Q: A tryptophan in a loop marks the binding site on this target, a transglycosylase SLT domain-containing protein from Bacillales.

The target sequence is: MGVPANWTAGLTELVGRESSWNPSAKNPNSTAHGYAQFLNATRSSYEKKTGLNYSNPVHQLVMMAQYVKDRYGTPEKALAFWDKNKWY

The starting minibinder is: SKLLKAEKLLDKLFEIHNSFVDIKKKGLPDSKYIKPYKELFKVVSKTKKLLTDKKKIKFAEKILKQVKGMEDWVPIILSVAILIYDIIKENQ

Computed backbone of the complex, before any changes:
């Protein structure tokens, strides 16, 4: 993964926006939960891809970092998308 | 093996994470944070010893300074988790 230090700041901001740094956060209107607020399908995909368990909040952070890299390239692009859409 | 060591470090990081969350949830005094920061320092030090990439070693050294200074644990946990996972992937 090789995430640089400026990535950490952007990813930390995204976690704050998604879950307020609450590993038990749940969206009442969807299957989204945890630090990364992954829906069930995204969770299943990234458990398979990473070999990690979404039930573990530290694993959630790793899976989120991988998702941001895969989908947006950088946390800054993910945050820009979030600013417009209020999800990522 | 390197893989086994990294997997144990990720488990330990999870335990440390839970300690930080528990202290915050219970509103415990700041002095209660000393122990999990010391444990975090040990995890980062051990993680650094498993790294071979010069840029990642330098990043781990920056994290050690942040832990020693008891900086915000949230981004620190994230950074350490990513470093440990990189080791796991490289050794699978």
């Amino acid at each position: 993964m090789g995430v640089p230090a400026n990535w950490t700041a952007g990813l930390t901001e995204l976690v704050g926006r998604e879950s307020s740094w609450n590993p038990s956060a749940k969206n009442p209107n969807s299957t989204a939960h945890g630090y990364a607020q992954f829906l069930n399908a995204t969770r299943s995909s990234y458990e398979k891809k990473t070999g990690l368990n979404y039930s573990n909040p530290v694993h959630q952070l790793v899976m989120m970092a991988q998702y941001v890299k895969d989908r947006y390239g950088t946390p800054e692009k993910a945050l820009a998308f979030w600013d417009k859409n209020k999800w990522y | 093996s390197k893989l086994l060591k990294a997997e144990k470090l990720l488990d330990k990081l999870f335990e440390i994470h839970n300690s930080f969350v528990d202290i915050k949830k219970k509103g415990l005094p700041d002095s209660k944070y000393i122990k999990p920061y010391k444990e975090l320092f040990k995890v980062v030090s051990k993680t650094k010893k498993l790294l071979t990439d010069k840029k990642k070693i330098k990043f781990a050294e920056k994290i050690l300074k942040q832990v020693k200074g008891m900086e915000d644990w949230v981004p620190i946990i994230l950074s350490v988790a990513i470093l440990i996972y990189d080791i796991i992937k490289e050794n699978q």

How is each substitution in the binder judged?

A: Against the running best. The structures and binding outcomes alike come from prediction, and none is measured.

Q: The first step is Phe59Trp, in binder helix 3, where phenylalanine rests on target Ala5. Does the variant bind less or more avidly?

A: Far more avidly, by prediction, and it becomes the running best. Tryptophan keeps target Ala5 and adds target Pro4, so its larger ring probably covers more of this nonpolar patch.

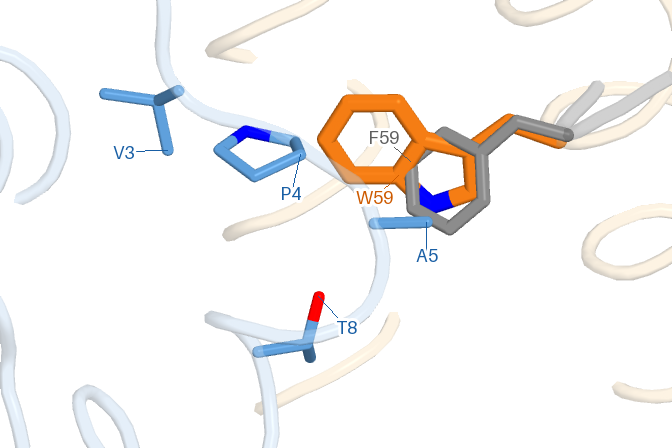
Phe59Trp beside target Pro4 and Ala5, with the old side chain gray, the new one orange and target residues blue. These views use one predicted model apiece and draw its polar contacts as dashes; the text follows the consensus of the predictions, so the two can differ.

Q: Binder Leu10, in helix 1, lies against target His59. Is binding lost with Leu10Thr?

A: Yes, predicted binding declines sharply, and no reliable pose emerges. Threonine is shorter, more polar and less suited to helices, any of which could matter.

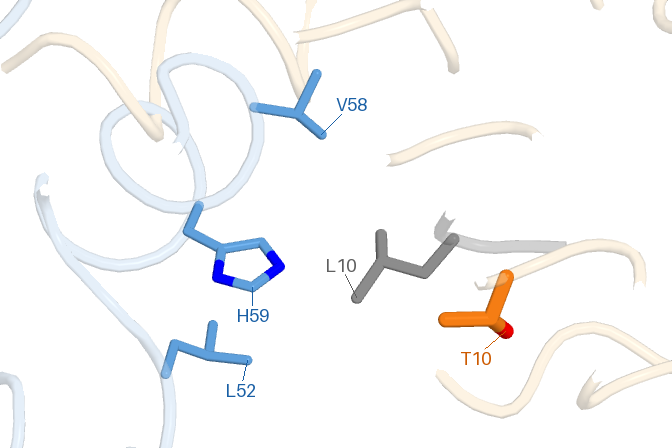
Leu10Thr laid onto the earlier pose, near target Val58 and His59.

Q: Binder Ile77, in helix 4, grazes target Val58 and Leu61. Would Ile77Tyr hurt how the binder sticks?

A: Yes, it's predicted to hurt badly. The binder cannot be placed with confidence, perhaps because the bulky ring lacks room.

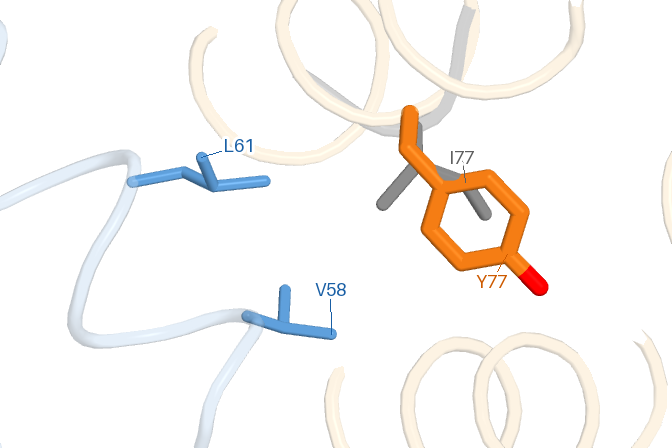
Ile77Tyr with target Val58 and Leu61.

Q: Binder Leu78 nestles against target Leu11 and Leu61. What's the effect of Leu78Gly on binding?

A: Negative, and strongly so in the prediction. Glycine only brushes target Trp7 and Leu61, although binder Ile77 now settles on target Val58. Removing the side chain probably leaves a hollow and may loosen helix 4.

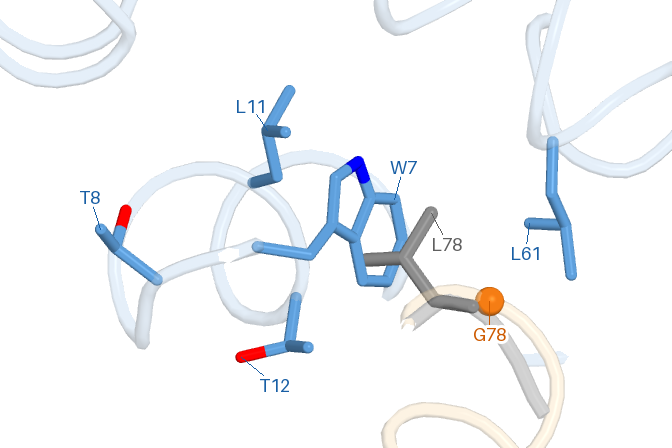
Leu78Gly with target Trp7, Leu11 and Leu61.

Q: Binder Trp59 covers target Pro4 and Ala5. Is the design a worse binder after Trp59Leu?

A: Yes, it is predicted to bind far worse. Leucine merely skims target Val3 and seems too small to span the patch.

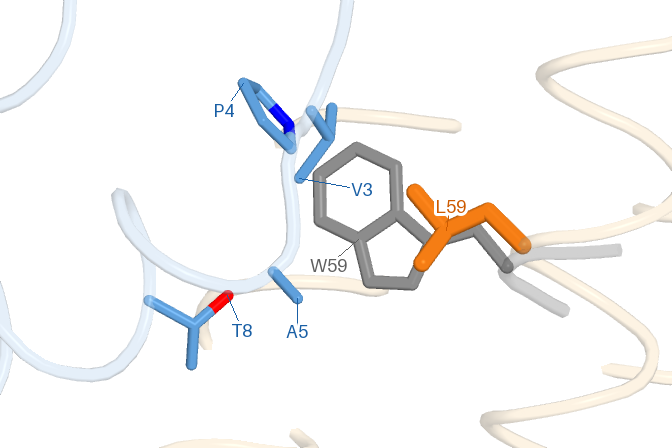
Trp59Leu with target Val3, Pro4 and Ala5.

Q: Binder Tyr85, in helix 4, meets target Met1, Thr50, Leu52 and Val62, and hydrogen-bonds to that threonine's backbone. Does Tyr85Asp bind less or more avidly than the running best?

A: Far less avidly, the prediction says, with no dependable pose. A short, charged side chain is probably a poor match for this largely hydrophobic surface.

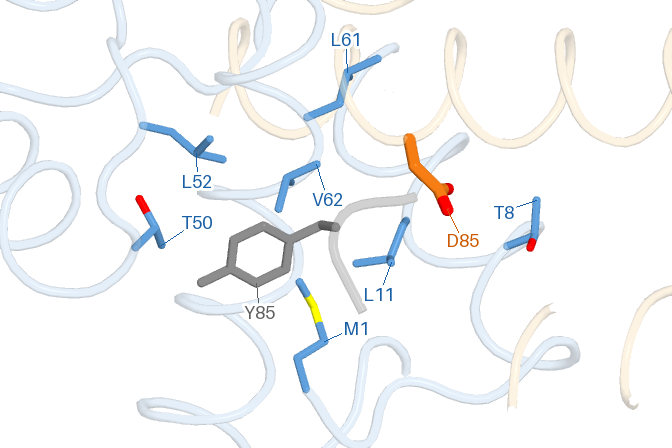
Tyr85Asp laid onto the earlier pose, near target Met1, Thr50, Leu52 and Val62.

Q: Back at binder Leu10, against target His59, is binding lost with Leu10Pro?

A: Yes, computed binding falls steeply, and the placement is uncertain. Proline tends to disrupt helices and, like threonine, may forfeit the packing that leucine supplies.

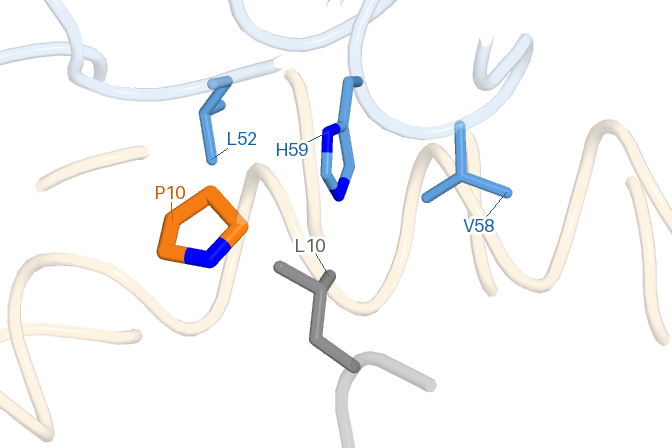
Leu10Pro laid onto the earlier pose, near target Val58 and His59.

Q: Binder Val21, in helix 1, touches target Pro23. Would Val21Asp hurt binding?

A: Yes, it's expected to hurt greatly, and no trustworthy pose results. A proline ring offers a carboxylate nothing to replace lost water, which may be the trouble.

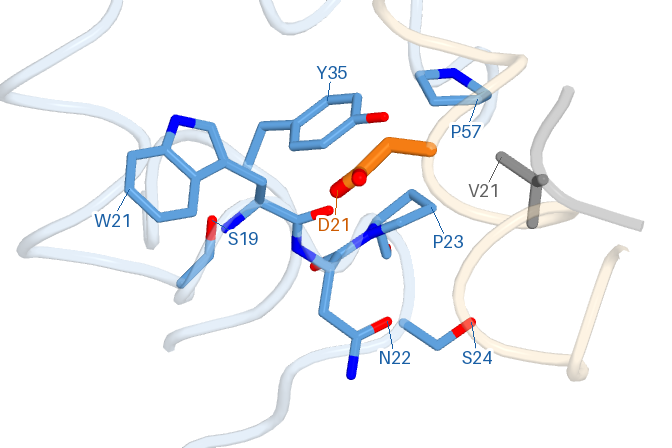
Val21Asp laid onto the earlier pose, near target Trp21, Pro23 and Tyr35.

Q: With binder Trp59 lying on target Pro4 and Ala5, what's the effect of Trp59Tyr?

A: Strongly negative, as modelled. Tyrosine touches target Ala5 and hydrogen-bonds to its backbone and to target Thr8, while binder Phe14 picks up target Val58. However, the contact with target Pro4 goes, and binder His17 and Val21 both lose target Pro23. The new hydrogen bonds apparently cannot repay the lost packing.

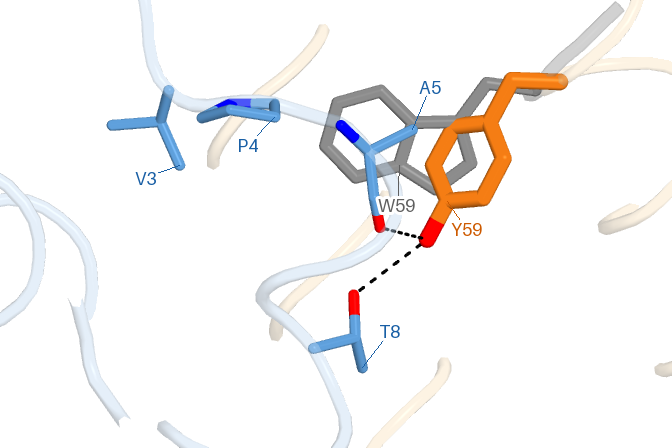
Trp59Tyr with target Pro4, Ala5 and Thr8.

Q: Binder Leu78 still sits on target Leu11 and Leu61. Is the binder worse after Leu78Ala?

A: Yes, its predicted binding is much worse. Alanine keeps target Leu61 but loses target Leu11. Since alanine suits helices, the shortcoming it shares with glycine is probably insufficient hydrophobic bulk.

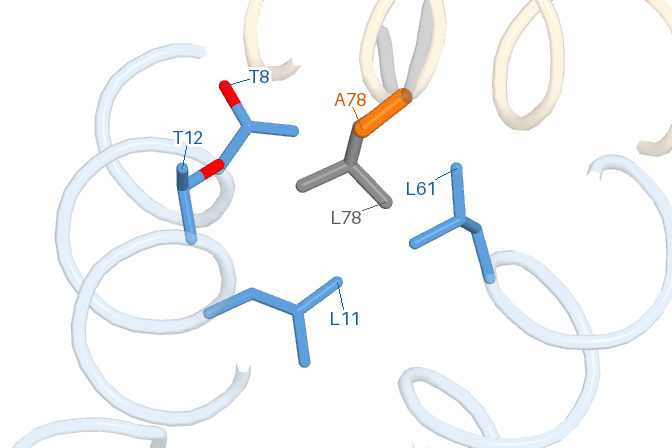
Leu78Ala with target Leu11 and Leu61.

Q: Binder Ala81, in helix 4, lightly contacts target Val58 and Val62. Does the Ala81Lys variant bind less or more avidly?

A: Much less avidly, by prediction, and without a convincing pose. Lysine likely pushes a long, charged chain into a tight, nonpolar space.

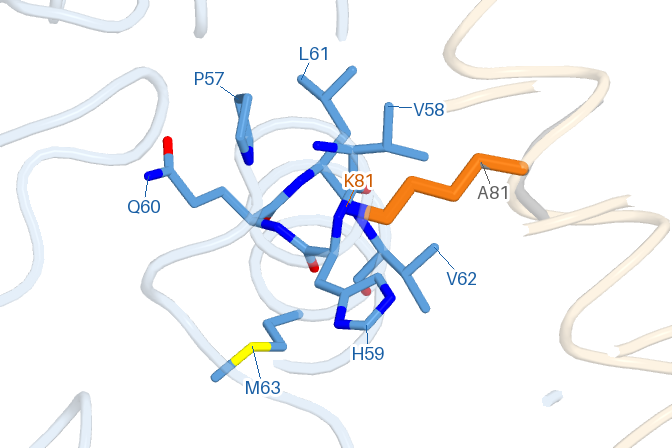
Ala81Lys laid onto the earlier pose, near target Val58 and Val62.

Q: Binder Ile82, also in helix 4, leans on target Val3 and Ala65. Is binding lost with Ile82Met?

A: Yes, modelled binding drops a long way. Yet methionine keeps both partners and adds target Met1 and Leu11, and binder Asp86 gains a hydrogen bond to the backbone of target Gly2. The contacts don't explain the decline.

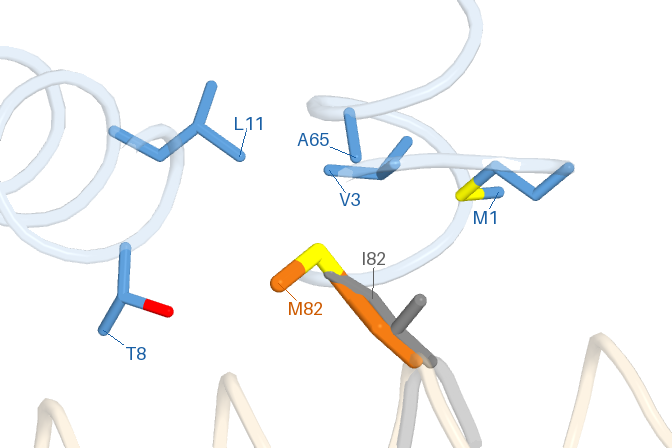
Ile82Met with target Met1, Val3, Leu11 and Ala65.

Q: Binder Met70 sits in a loop and has no consistent contact with the target. Would Met70Phe hurt how the binder sticks?

A: No, it's predicted to help, and this variant, which retains Trp59, becomes the running best. Phenylalanine makes no lasting target contact either, so the interface offers no explanation. It might steady the binder's own fold, but that is conjecture.

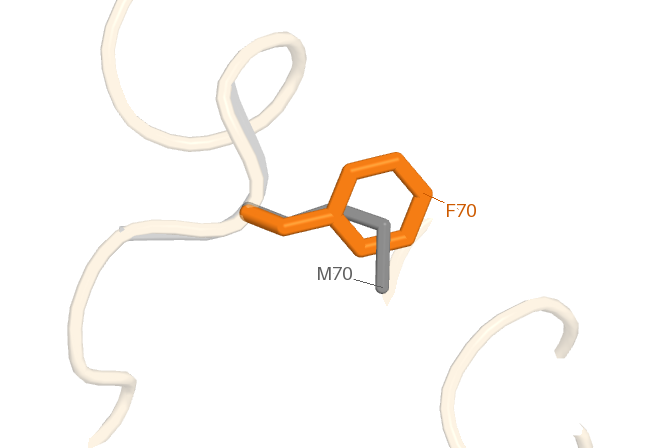
Met70Phe, with no target residue close enough to be drawn.

Q: On this new running best, binder Trp59 still covers target Pro4 and Ala5. What's the effect of Trp59Tyr now?

A: Negative, by a wide predicted margin. Tyrosine touches target Ala5 and hydrogen-bonds to target Thr8, but again misses target Pro4, which suggests that contact matters.

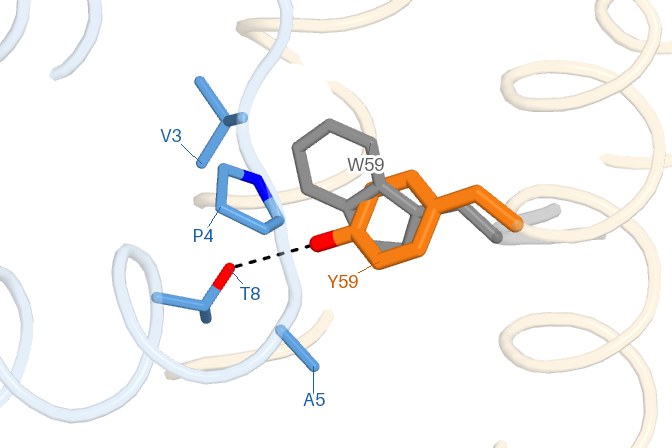
Trp59Tyr beside target Pro4, Ala5 and Thr8.

Q: And starting from the same tryptophan contacts, is the binder worse after Trp59Leu?

A: Yes, it is expected to bind far worse. Leucine reaches only target Ala5. Hydrophobic character alone seems insufficient without tryptophan's broad double ring.

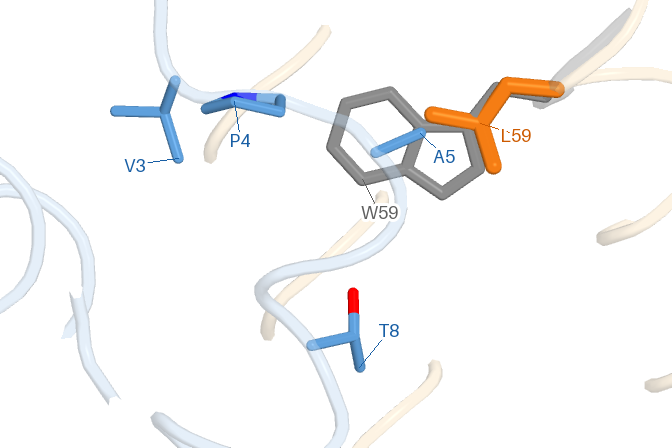
Trp59Leu beside target Pro4 and Ala5.

Q: Binder Tyr85 now rests against target Met1, Thr50, Leu52 and Val62. Does Tyr85Met bind less or more avidly than the running best?

A: Far less avidly, as computed. Methionine holds target Met1, Leu52 and Val62 but loses target Thr50. Together with the aspartate result, this suggests that the site favors tyrosine's reach and flat ring.

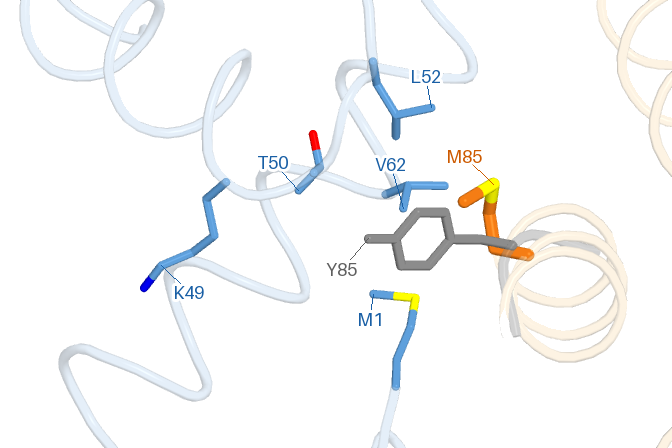
Tyr85Met with target Met1, Thr50, Leu52 and Val62.

Q: Binder Val21 remains against target Pro23. Is binding lost with Val21Met?

A: Yes, predicted binding declines heavily. Methionine still touches target Pro23, but binder His17 no longer does. The longer chain may displace its neighbor, so with aspartate also faring poorly, a compact nonpolar residue seems preferred.

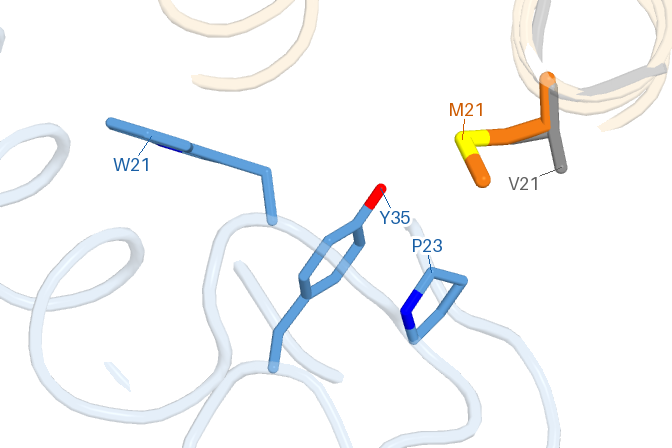
Val21Met with target Trp21, Pro23 and Tyr35.

Q: Which design comes out best overall?

A: The one carrying Phe59Trp and Met70Phe. It is predicted to bind far better than the starting design, and its interface is modelled with confidence.

Its sequence is: SKLLKAEKLLDKLFEIHNSFVDIKKKGLPDSKYIKPYKELFKVVSKTKKLLTDKKKIKWAEKILKQVKGFEDWVPIILSVAILIYDIIKENQ

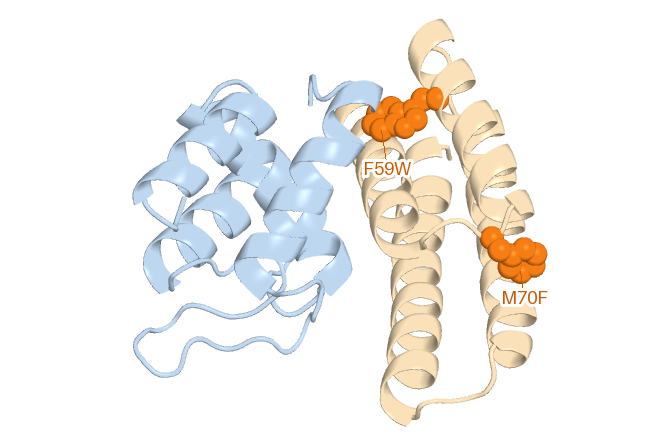
The whole final complex, with the target pale blue, the binder pale orange, and binder Trp59 and Phe70 as orange spheres.

Q: What does this target want from a binder?

A: The predictions favor closely fitted, mostly hydrophobic packing. In binder helix 4, that means leucine at 78 to reach target Leu11 and Leu61, isoleucine over methionine at 82, and tyrosine at 85 across target Met1, Thr50, Leu52 and Val62. Binder helix 3 does best with tryptophan at 59, over target Pro4 and Ala5. Binder helix 1 favors leucine at 10 against target His59 and valine at 21 against target Pro23. In the binder's loop, phenylalanine is preferred to methionine at 70, for reasons the contacts don't reveal.

Other modelled contacts go untested. Binder Leu13, Phe14 and His17 gather around target Val58, with the histidine hydrogen-bonding to target Tyr35. Binder Val74 meets the loop tryptophan, target Trp21, and binder Pro75 meets target Thr12. Binder Ser79 and Asp86 hydrogen-bond to target Thr8 and the backbone of target Met1, respectively.

On the binder, the predictions argue against aspartate at 21 or 85, lysine at 81, a bulky ring at 77, smaller residues at 59 or 78, threonine or proline at 10, and methionine at 21, 82 or 85. They appear to reward a side chain's fit more than extra contacts or hydrogen bonds alone.